# Fitting an antibody to a cold-shock domain

The starting design is an antibody Fv that sits across the strands and adjoining loops of its target, a cold-shock domain (CSD)-containing protein from the Terrabacteria group. Every structure here is a computed model, and every binding outcome is a prediction rather than a measurement.

Target sequence: MAKGNVKWFDQKRGYGFLSQKDGDDVFVYYKSIQKVGFKTLKEGEFVEFEIRARSKGHSEAVNVKIIQR

Starting design: VH: QVQLVQSGGEVKKPGASVKVSCKASGYTFTGSIISWVRQAPGQGLEWMGWILPKFDVAKYAQKVQGRVSMTIDTHTSTANMELRSLRSDDTAVYYCAKDDTNDISSRDNNGILVWGQGTTVTVSS VL: DVVMTQSPLSLPVTLGQPASISCRSSQSLLDDRGDNYLSWFQQRPGQSPRRLIYKASTRSSGVPDRFSGSGSGTDFTLKISRVEAEDVGVYYCMQDYYPTITFGGGTKVEIK

Backbone model:
Amino acid sequence: MAKGNVKWFDQKRGYGFLSQKDGDDVFVYYKSIQKVGFKTLKEGEFVEFEIRARSKGHSEAVNVKIIQR
Amino acid sequence: QVQLVQSGGEVKKPGASVKVSCKASGYTFTGSIISWVRQAPGQGLEWMGWILPKFDVAKYAQKVQGRVSMTIDTHTSTANMELRSLRSDDTAVYYCAKDDTNDISSRDNNGILVWGQGTTVTVSS
Amino acid sequence: DVVMTQSPLSLPVTLGQPASISCRSSQSLLDDRGDNYLSWFQQRPGQSPRRLIYKASTRSSGVPDRFSGSGSGTDFTLKISRVEAEDVGVYYCMQDYYPTITFGGGTKVEIK
């Protein structure tokens, strides 16, 4: 499990990026957000997630959950 | 210079499928979104969907959901759109189009910028 | 889906005179940073669309300054200050603020 903050999220297209303290920014797609109702994120929200490799050189966040600090 | 070059026109019968290809050059293919837009004869522009090549993620317009597949071949820098179960009202010019961005990890995106030349698909019995 | 309504449908203009095209959105296209996600495209006869304006008022590179865009929220206007023969074609507005991209129905500009 990794933790970080929402760097930005485009709710219209349904994707964005998560920042990590000691890692690269990670792509997030709305279907991977663990949230009841409309699956979106706000800039700065604290999140917990798993990093999954998709193809060589690409990875994404899955099971993304908004958490309290 | 950014270019989108599409496959040639096709004539199909109802119930068949068509695949339109769109070869991109002049930019990093995975750095931008490709949309597909069609235009029936004498009619306006209708968005069909977009694909994000870097992450192979697509969204389809509701009207064509279930009949359309948008795919990517990063080796050849080619986007493909397949439309199945063709009907006569699918007769149109089909365009691929590139968004005004070269880095999808950047927040800035100014919408569709560059269009392919179009591919005429005629569906008739 | 967001409905984009253009007027007029047909716009005959005299060469050298101004032209004005209206586009109205059924929902606001203005984001919290003050950007309007509204673009204008020109389609000359037999050609692919060409972008003229993005973010409501910013002219694309290589587009003559006789083209200008204005408006915010739901009401937008494309103006051609002095129509030239090469400006004949159909003009479309487009929104990409919402998940489903939608176009206006088009305005046909012709020289009378």

Numbering runs sequentially along each chain. The heavy-chain loop CDR-H2 rests on the target's Tyr15, Phe17, Phe27, Tyr29 and His58, while CDR-H3 reaches its Trp8 and Glu43. Target Arg13 lies against heavy-chain Ile33 and Trp50 and forms salt bridges with heavy-chain Asp99 and light-chain Asp96. Next door, target Lys12 touches light-chain Tyr97 and Pro99.

Each mutant is built from, and compared with, the best design so far, called the template.

## Around target Lys12 and His58

Does the antibody bind better with heavy-chain T30S/K54F and light-chain Y97E? Prediction: yes, better. Light-chain Glu97 turns simple packing against target Lys12 into a salt bridge. Heavy-chain Ser30 gains a contact with target His58, and heavy-chain Phe54 touches target Lys56 as well as His58. The charge pairing plausibly helps, though no substitution is isolated here. This mutant becomes the template.

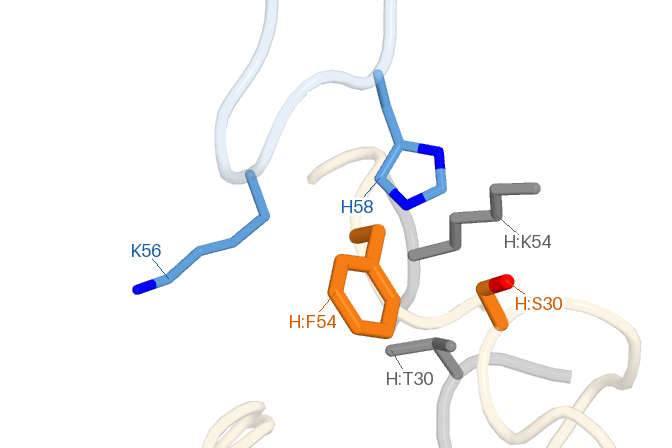
Heavy-chain K54F and T30S near target Lys56 and His58, with old side chains gray, new ones orange and target residues blue. Throughout, dashed lines are the polar contacts of just the one model drawn; only those that persist from model to model count as bonds in the text.

## The heavy-chain loops and the aromatic face

Does heavy-chain I104V improve binding? Prediction: no, it's roughly neutral. Valine, one carbon smaller, keeps target Phe17 but no longer reaches Tyr15, a loss that seems affordable by itself. The template keeps isoleucine.

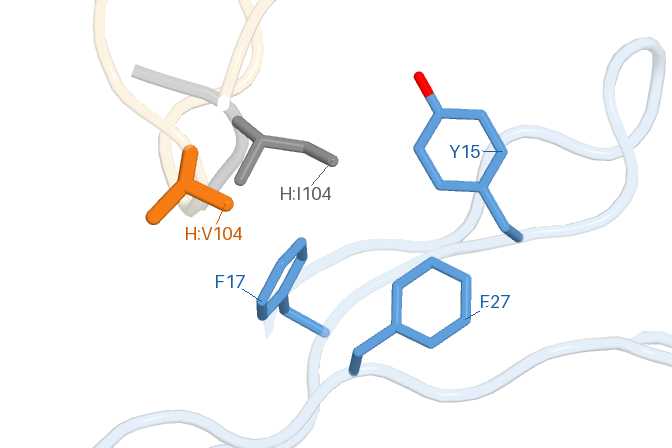
Heavy-chain I104V beside target Tyr15, Phe17 and Phe27.

Will the target be bound less tightly after heavy-chain I33D/F54R/N109P? Prediction: yes, far less tightly. The mutant cannot be placed reliably, so its contacts are unknown. Aspartate replaces a hydrophobic contact with target Arg13 and Tyr15, arginine brings positive charge toward target Lys56, and proline may bend CDR-H3. Any of these could contribute.

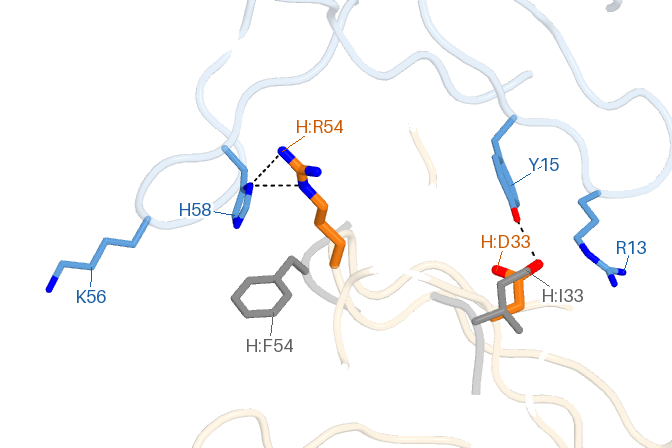
Heavy-chain F54R and I33D with target Arg13, Tyr15, Lys56 and His58.

Does the antibody bind better with heavy-chain R107N? Prediction: no, about the same. Asparagine lies against target Trp8 just as arginine does, suggesting that this contact needs neither a long side chain nor a charge. The template is unchanged.

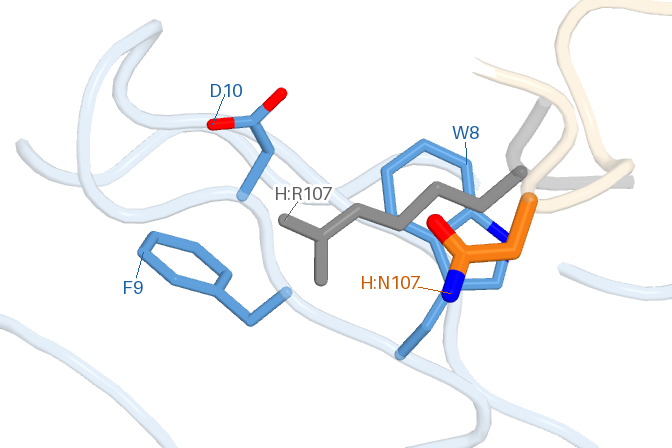
Heavy-chain R107N near target Trp8, Phe9 and Asp10.

## Target Trp8 and the Lys12 loop

Does heavy-chain F54L/S105T with light-chain P99I improve binding? Prediction: no, it makes binding worse. Where proline simply touches target Lys12, light-chain Ile99 makes a backbone-to-backbone hydrogen bond with it and meets target Arg13, Gly14 and Tyr30. But the light-chain Glu97 salt bridge disappears, heavy-chain Thr105 loses the hydrogen bond to target Lys7, and heavy-chain Leu54 loses target Lys56. The new contacts apparently fail to repay what is disturbed.

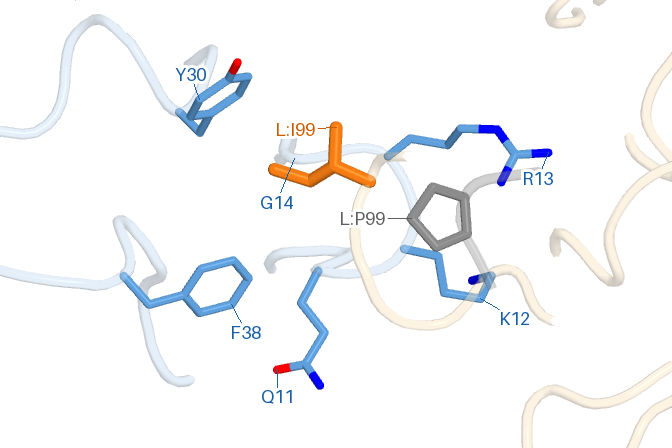
Light-chain P99I among target Lys12, Arg13, Gly14 and Tyr30.

Will the target be bound less tightly after heavy-chain D56G/S105D and light-chain E97L? Prediction: yes, far less tightly. No dependable model of the complex emerges. The substitutions remove the salt-bridge partners of target Arg54 and Lys12, and put a charge where serine sits against target Phe17. Burying that charge could be costly, but its effect cannot be separated from the lost pairings.

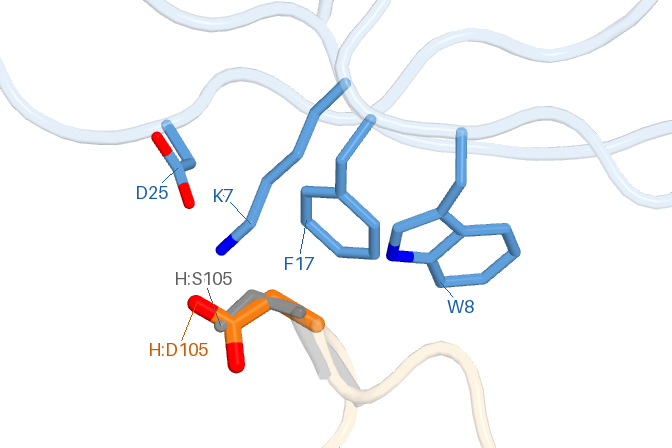
Heavy-chain S105D with target Lys7, Trp8, Phe17 and Asp25.

## The tip of CDR-H2

Does the antibody bind better with heavy-chain I33L/F55L/R107H? Prediction: no, about the same. Heavy-chain Leu33 keeps target Arg13 but drops Tyr15, and heavy-chain His107 stays on target Trp8. Heavy-chain Leu55 holds target Phe27 while trading His58 for Arg54 and Glu60. These shifts may be harmless or may cancel out, and none is carried forward.

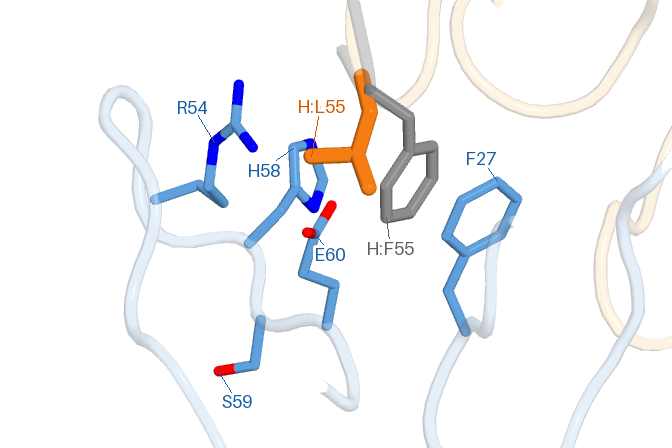
Heavy-chain F55L near target Phe27, Arg54, His58 and Glu60.

Does heavy-chain F54L alone improve binding? Prediction: no, it's roughly neutral. Leucine keeps target His58 and gives up Lys56. The earlier setback involving F54L therefore probably stems from heavy-chain S105T, light-chain P99I or the combination.

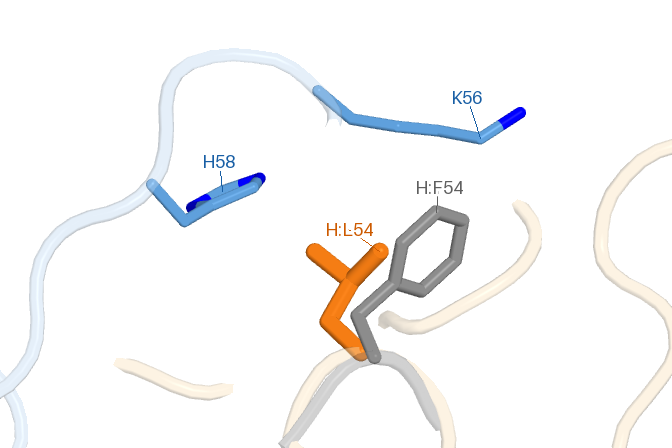
Heavy-chain F54L beside target Lys56 and His58.

Will the target be bound less tightly after heavy-chain D56G? Prediction: no, about equally tightly. The salt bridge to target Arg54 gives way to a glancing contact, so that pairing seems dispensable. In the earlier mutant containing D56G, suspicion shifts toward heavy-chain S105D and light-chain E97L.

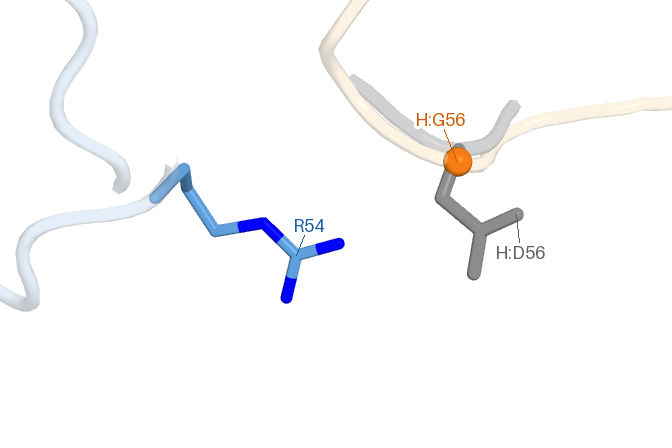
Heavy-chain D56G next to target Arg54.

Does the antibody bind better with heavy-chain F54K, which restores the starting residue? Prediction: no, about the same. Lysine touches target His58 but not Lys56. This suggests that the first mutant's gain owes more to heavy-chain T30S or light-chain Y97E than to the phenylalanine, which nevertheless stays in the template.

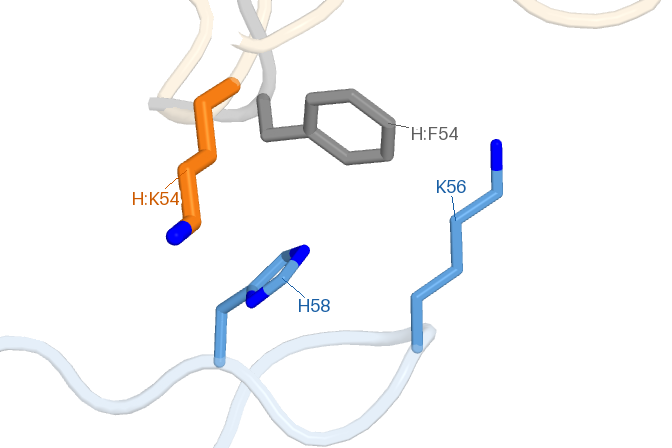
Heavy-chain F54K with target Lys56 and His58.

## Target Arg13 and the neighboring strands

Does heavy-chain W50D with light-chain R33N/E97N improve binding? Prediction: no, it makes binding worse. The broad ring of heavy-chain Trp50 lies against target Arg13 and Tyr15, whereas aspartate finds no lasting contact. Light-chain Asn97 still touches target Lys12 but cannot form a salt bridge. Those two losses are the likeliest causes, since light-chain position 33 has no stable contact before or after.

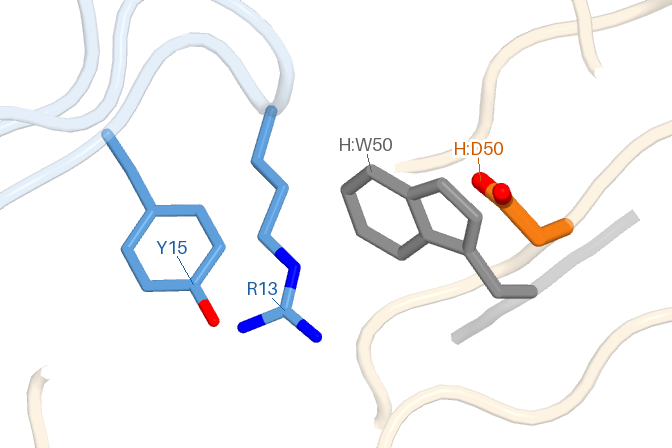
Heavy-chain W50D beside target Arg13 and Tyr15.

Will the target be bound less tightly after heavy-chain S105M? Prediction: no, about equally tightly. Methionine preserves the backbone hydrogen bond to target Trp8 and the contact with Phe17, losing the bond to Lys7 but reaching Asp25. There appears to be room for a longer, uncharged side chain, though the template keeps serine.

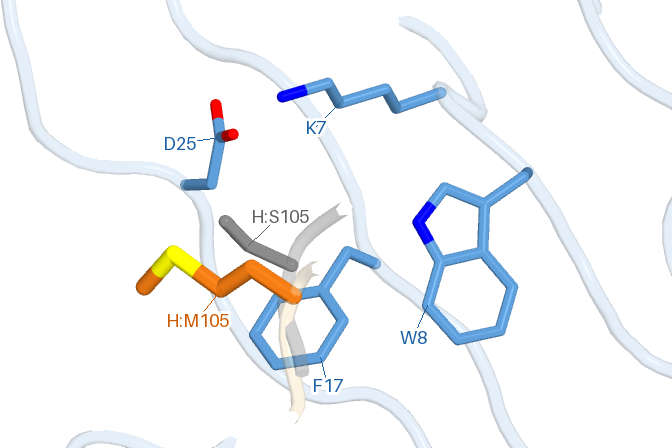
Heavy-chain S105M among target Lys7, Trp8, Phe17 and Asp25.

Does the antibody bind better with heavy-chain L52Y/F54S/I104T? Prediction: no, far worse. The model is too uncertain to show new contacts. In the template, heavy-chain Leu52 and Ile104 together cover target Tyr15, Phe17 and Phe27. Tyrosine might crowd that patch and threonine might cover it poorly, while serine removes a ring beside target His58.

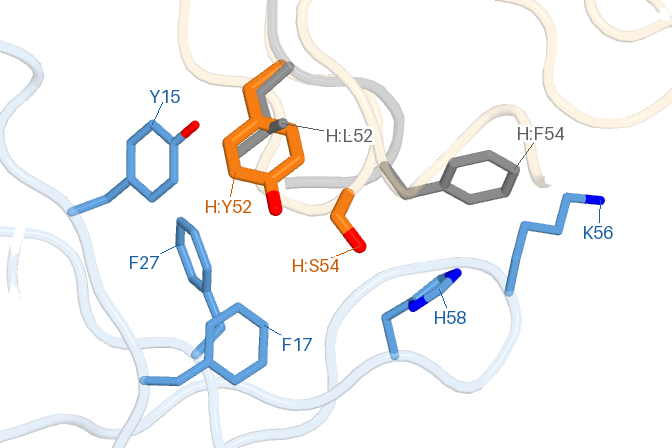
Heavy-chain F54S and L52Y, laid onto the template's pose, with target Tyr15, Phe27 and His58.

Does heavy-chain W50Q/D99R/R107Y improve binding? Prediction: no, it makes binding worse. Heavy-chain Arg99 puts a positive charge beside target Arg13 where a salt bridge used to be, and heavy-chain Gln50 loses the tryptophan's contacts with target Arg13 and Tyr15. Heavy-chain Tyr107 still meets target Trp8, so repulsion and lost packing around the target's arginine are the more plausible explanation.

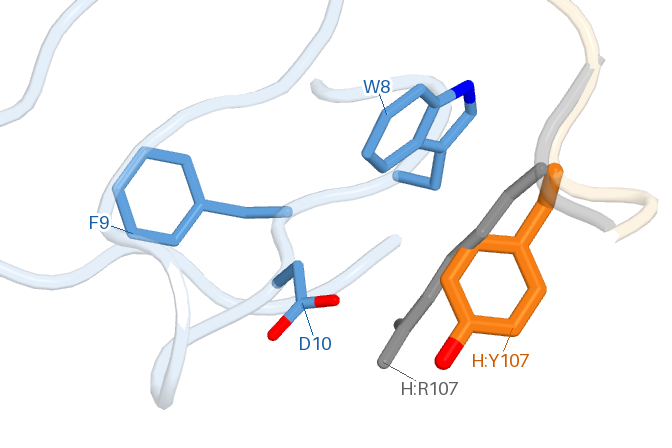
Heavy-chain R107Y near target Trp8, Phe9 and Asp10.

## CDR-H2 across target Tyr15, Phe27 and Tyr29

Will the target be bound less tightly after heavy-chain L52I/F54S/R107Y? Prediction: yes, less tightly. Locally, little changes: isoleucine keeps target Tyr15 and Phe27, tyrosine keeps Trp8, and serine loses Lys56 but hydrogen-bonds to His58. Farther off, heavy-chain Ile33 and Trp50 come away from target Arg13, and heavy-chain Ile104 from target Tyr15. The cost may lie in that wider loosening.

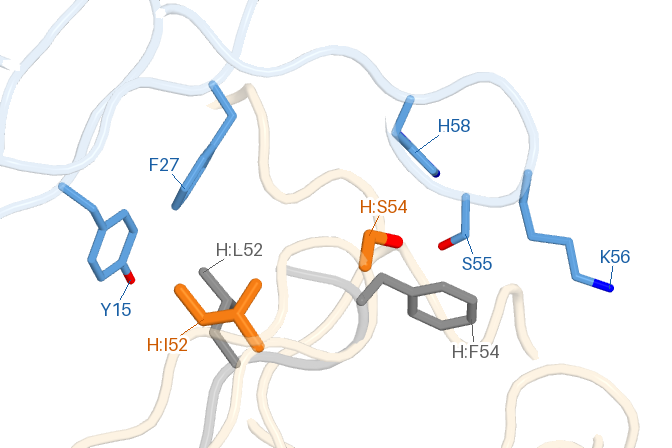
Heavy-chain F54S and L52I with target Tyr15, Phe27, Lys56 and His58.

Does the antibody bind better with heavy-chain F55I? Prediction: yes, better. Isoleucine retains target Phe27 and exchanges His58 for Tyr29. Heavy-chain Phe54 trades target Lys56 for Phe27, and heavy-chain Asn109 settles against target Arg13, although heavy-chain Trp50 loses target Tyr15. The compact, branched side chain may seat the loop more snugly on the aromatic face. This mutant becomes the template.

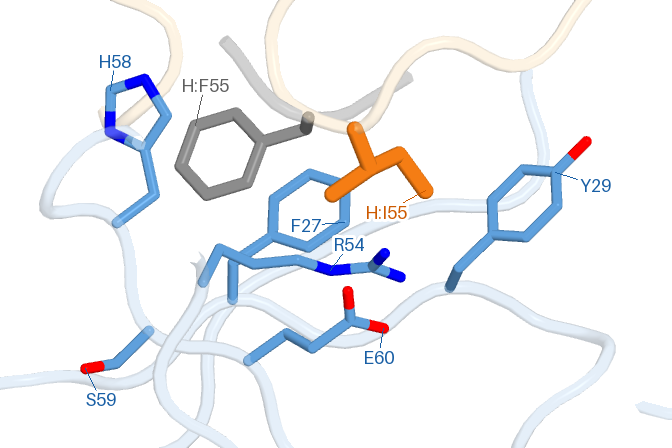
Heavy-chain F55I beside target Phe27, Tyr29 and His58.

Does heavy-chain G31E/L52I with light-chain T100P improve binding? Prediction: yes. Heavy-chain Ile52 keeps target Tyr15 but loses Phe27, and neither of the other positions touches the target consistently, before or after. Light-chain Pro99 gains contact with target Lys12, perhaps because a second proline stiffens its loop, but the contacts do not clearly explain the gain. All three substitutions are kept.

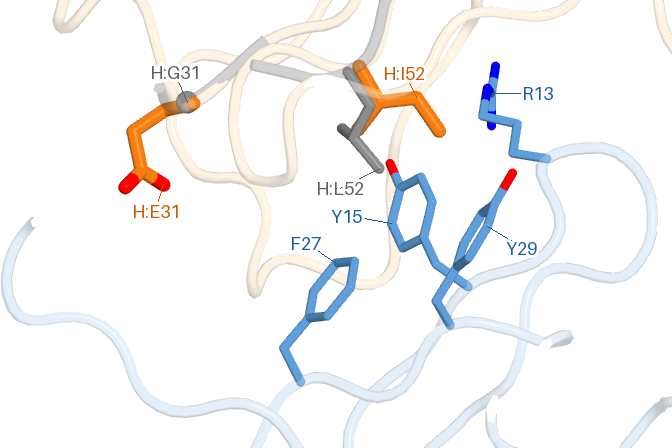
Heavy-chain L52I and G31E with target Arg13, Tyr15, Phe27 and Tyr29.

## The whole interface

That last mutant is the best design overall, predicted to bind far better than the start, with a confidently modelled interface. It carries heavy-chain T30S/G31E/L52I/K54F/F55I and light-chain Y97E/T100P.

Final design: VH: QVQLVQSGGEVKKPGASVKVSCKASGYTFSESIISWVRQAPGQGLEWMGWIIPFIDVAKYAQKVQGRVSMTIDTHTSTANMELRSLRSDDTAVYYCAKDDTNDISSRDNNGILVWGQGTTVTVSS VL: DVVMTQSPLSLPVTLGQPASISCRSSQSLLDDRGDNYLSWFQQRPGQSPRRLIYKASTRSSGVPDRFSGSGSGTDFTLKISRVEAEDVGVYYCMQDEYPPITFGGGTKVEIK

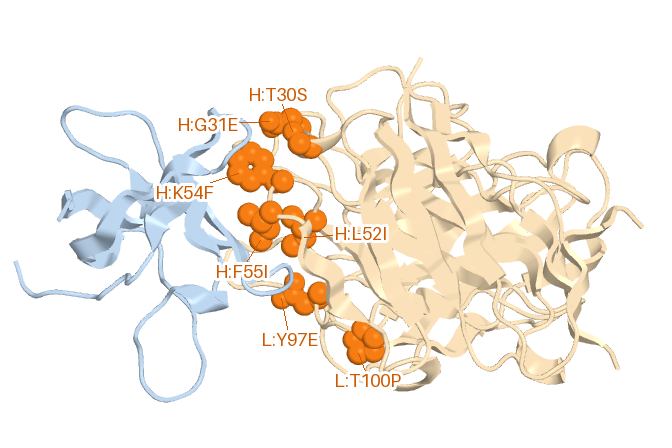
The final complex, with the target pale blue, the antibody pale orange and side chains that differ from the start as orange spheres.

The predictions favor a binder that meets the target's basic loop with acidic side chains: heavy-chain Asp99 and light-chain Asp96 for target Arg13, and light-chain Glu97 for target Lys12. They also favor hydrophobic bulk against that arginine, supplied by heavy-chain Ile33 and Trp50.

On the target's aromatic face, they favor aliphatic side chains at heavy-chain positions 52, 55, 57 and 104. Heavy-chain F55I is the only substitution predicted to help on its own. Heavy-chain position 105 accepts serine or methionine, both keeping the backbone hydrogen bond to target Trp8, and heavy-chain positions 54, 56 and 107 tolerate the single substitutions tried.

The predictions argue against placing positive charge beside target Arg13, removing the acid beside target Lys12, making heavy-chain positions 33, 50 or 104 polar, or putting tyrosine at heavy-chain 52 or aspartate at heavy-chain 105. Each of those warnings comes from mutants with several substitutions, so each remains an inference.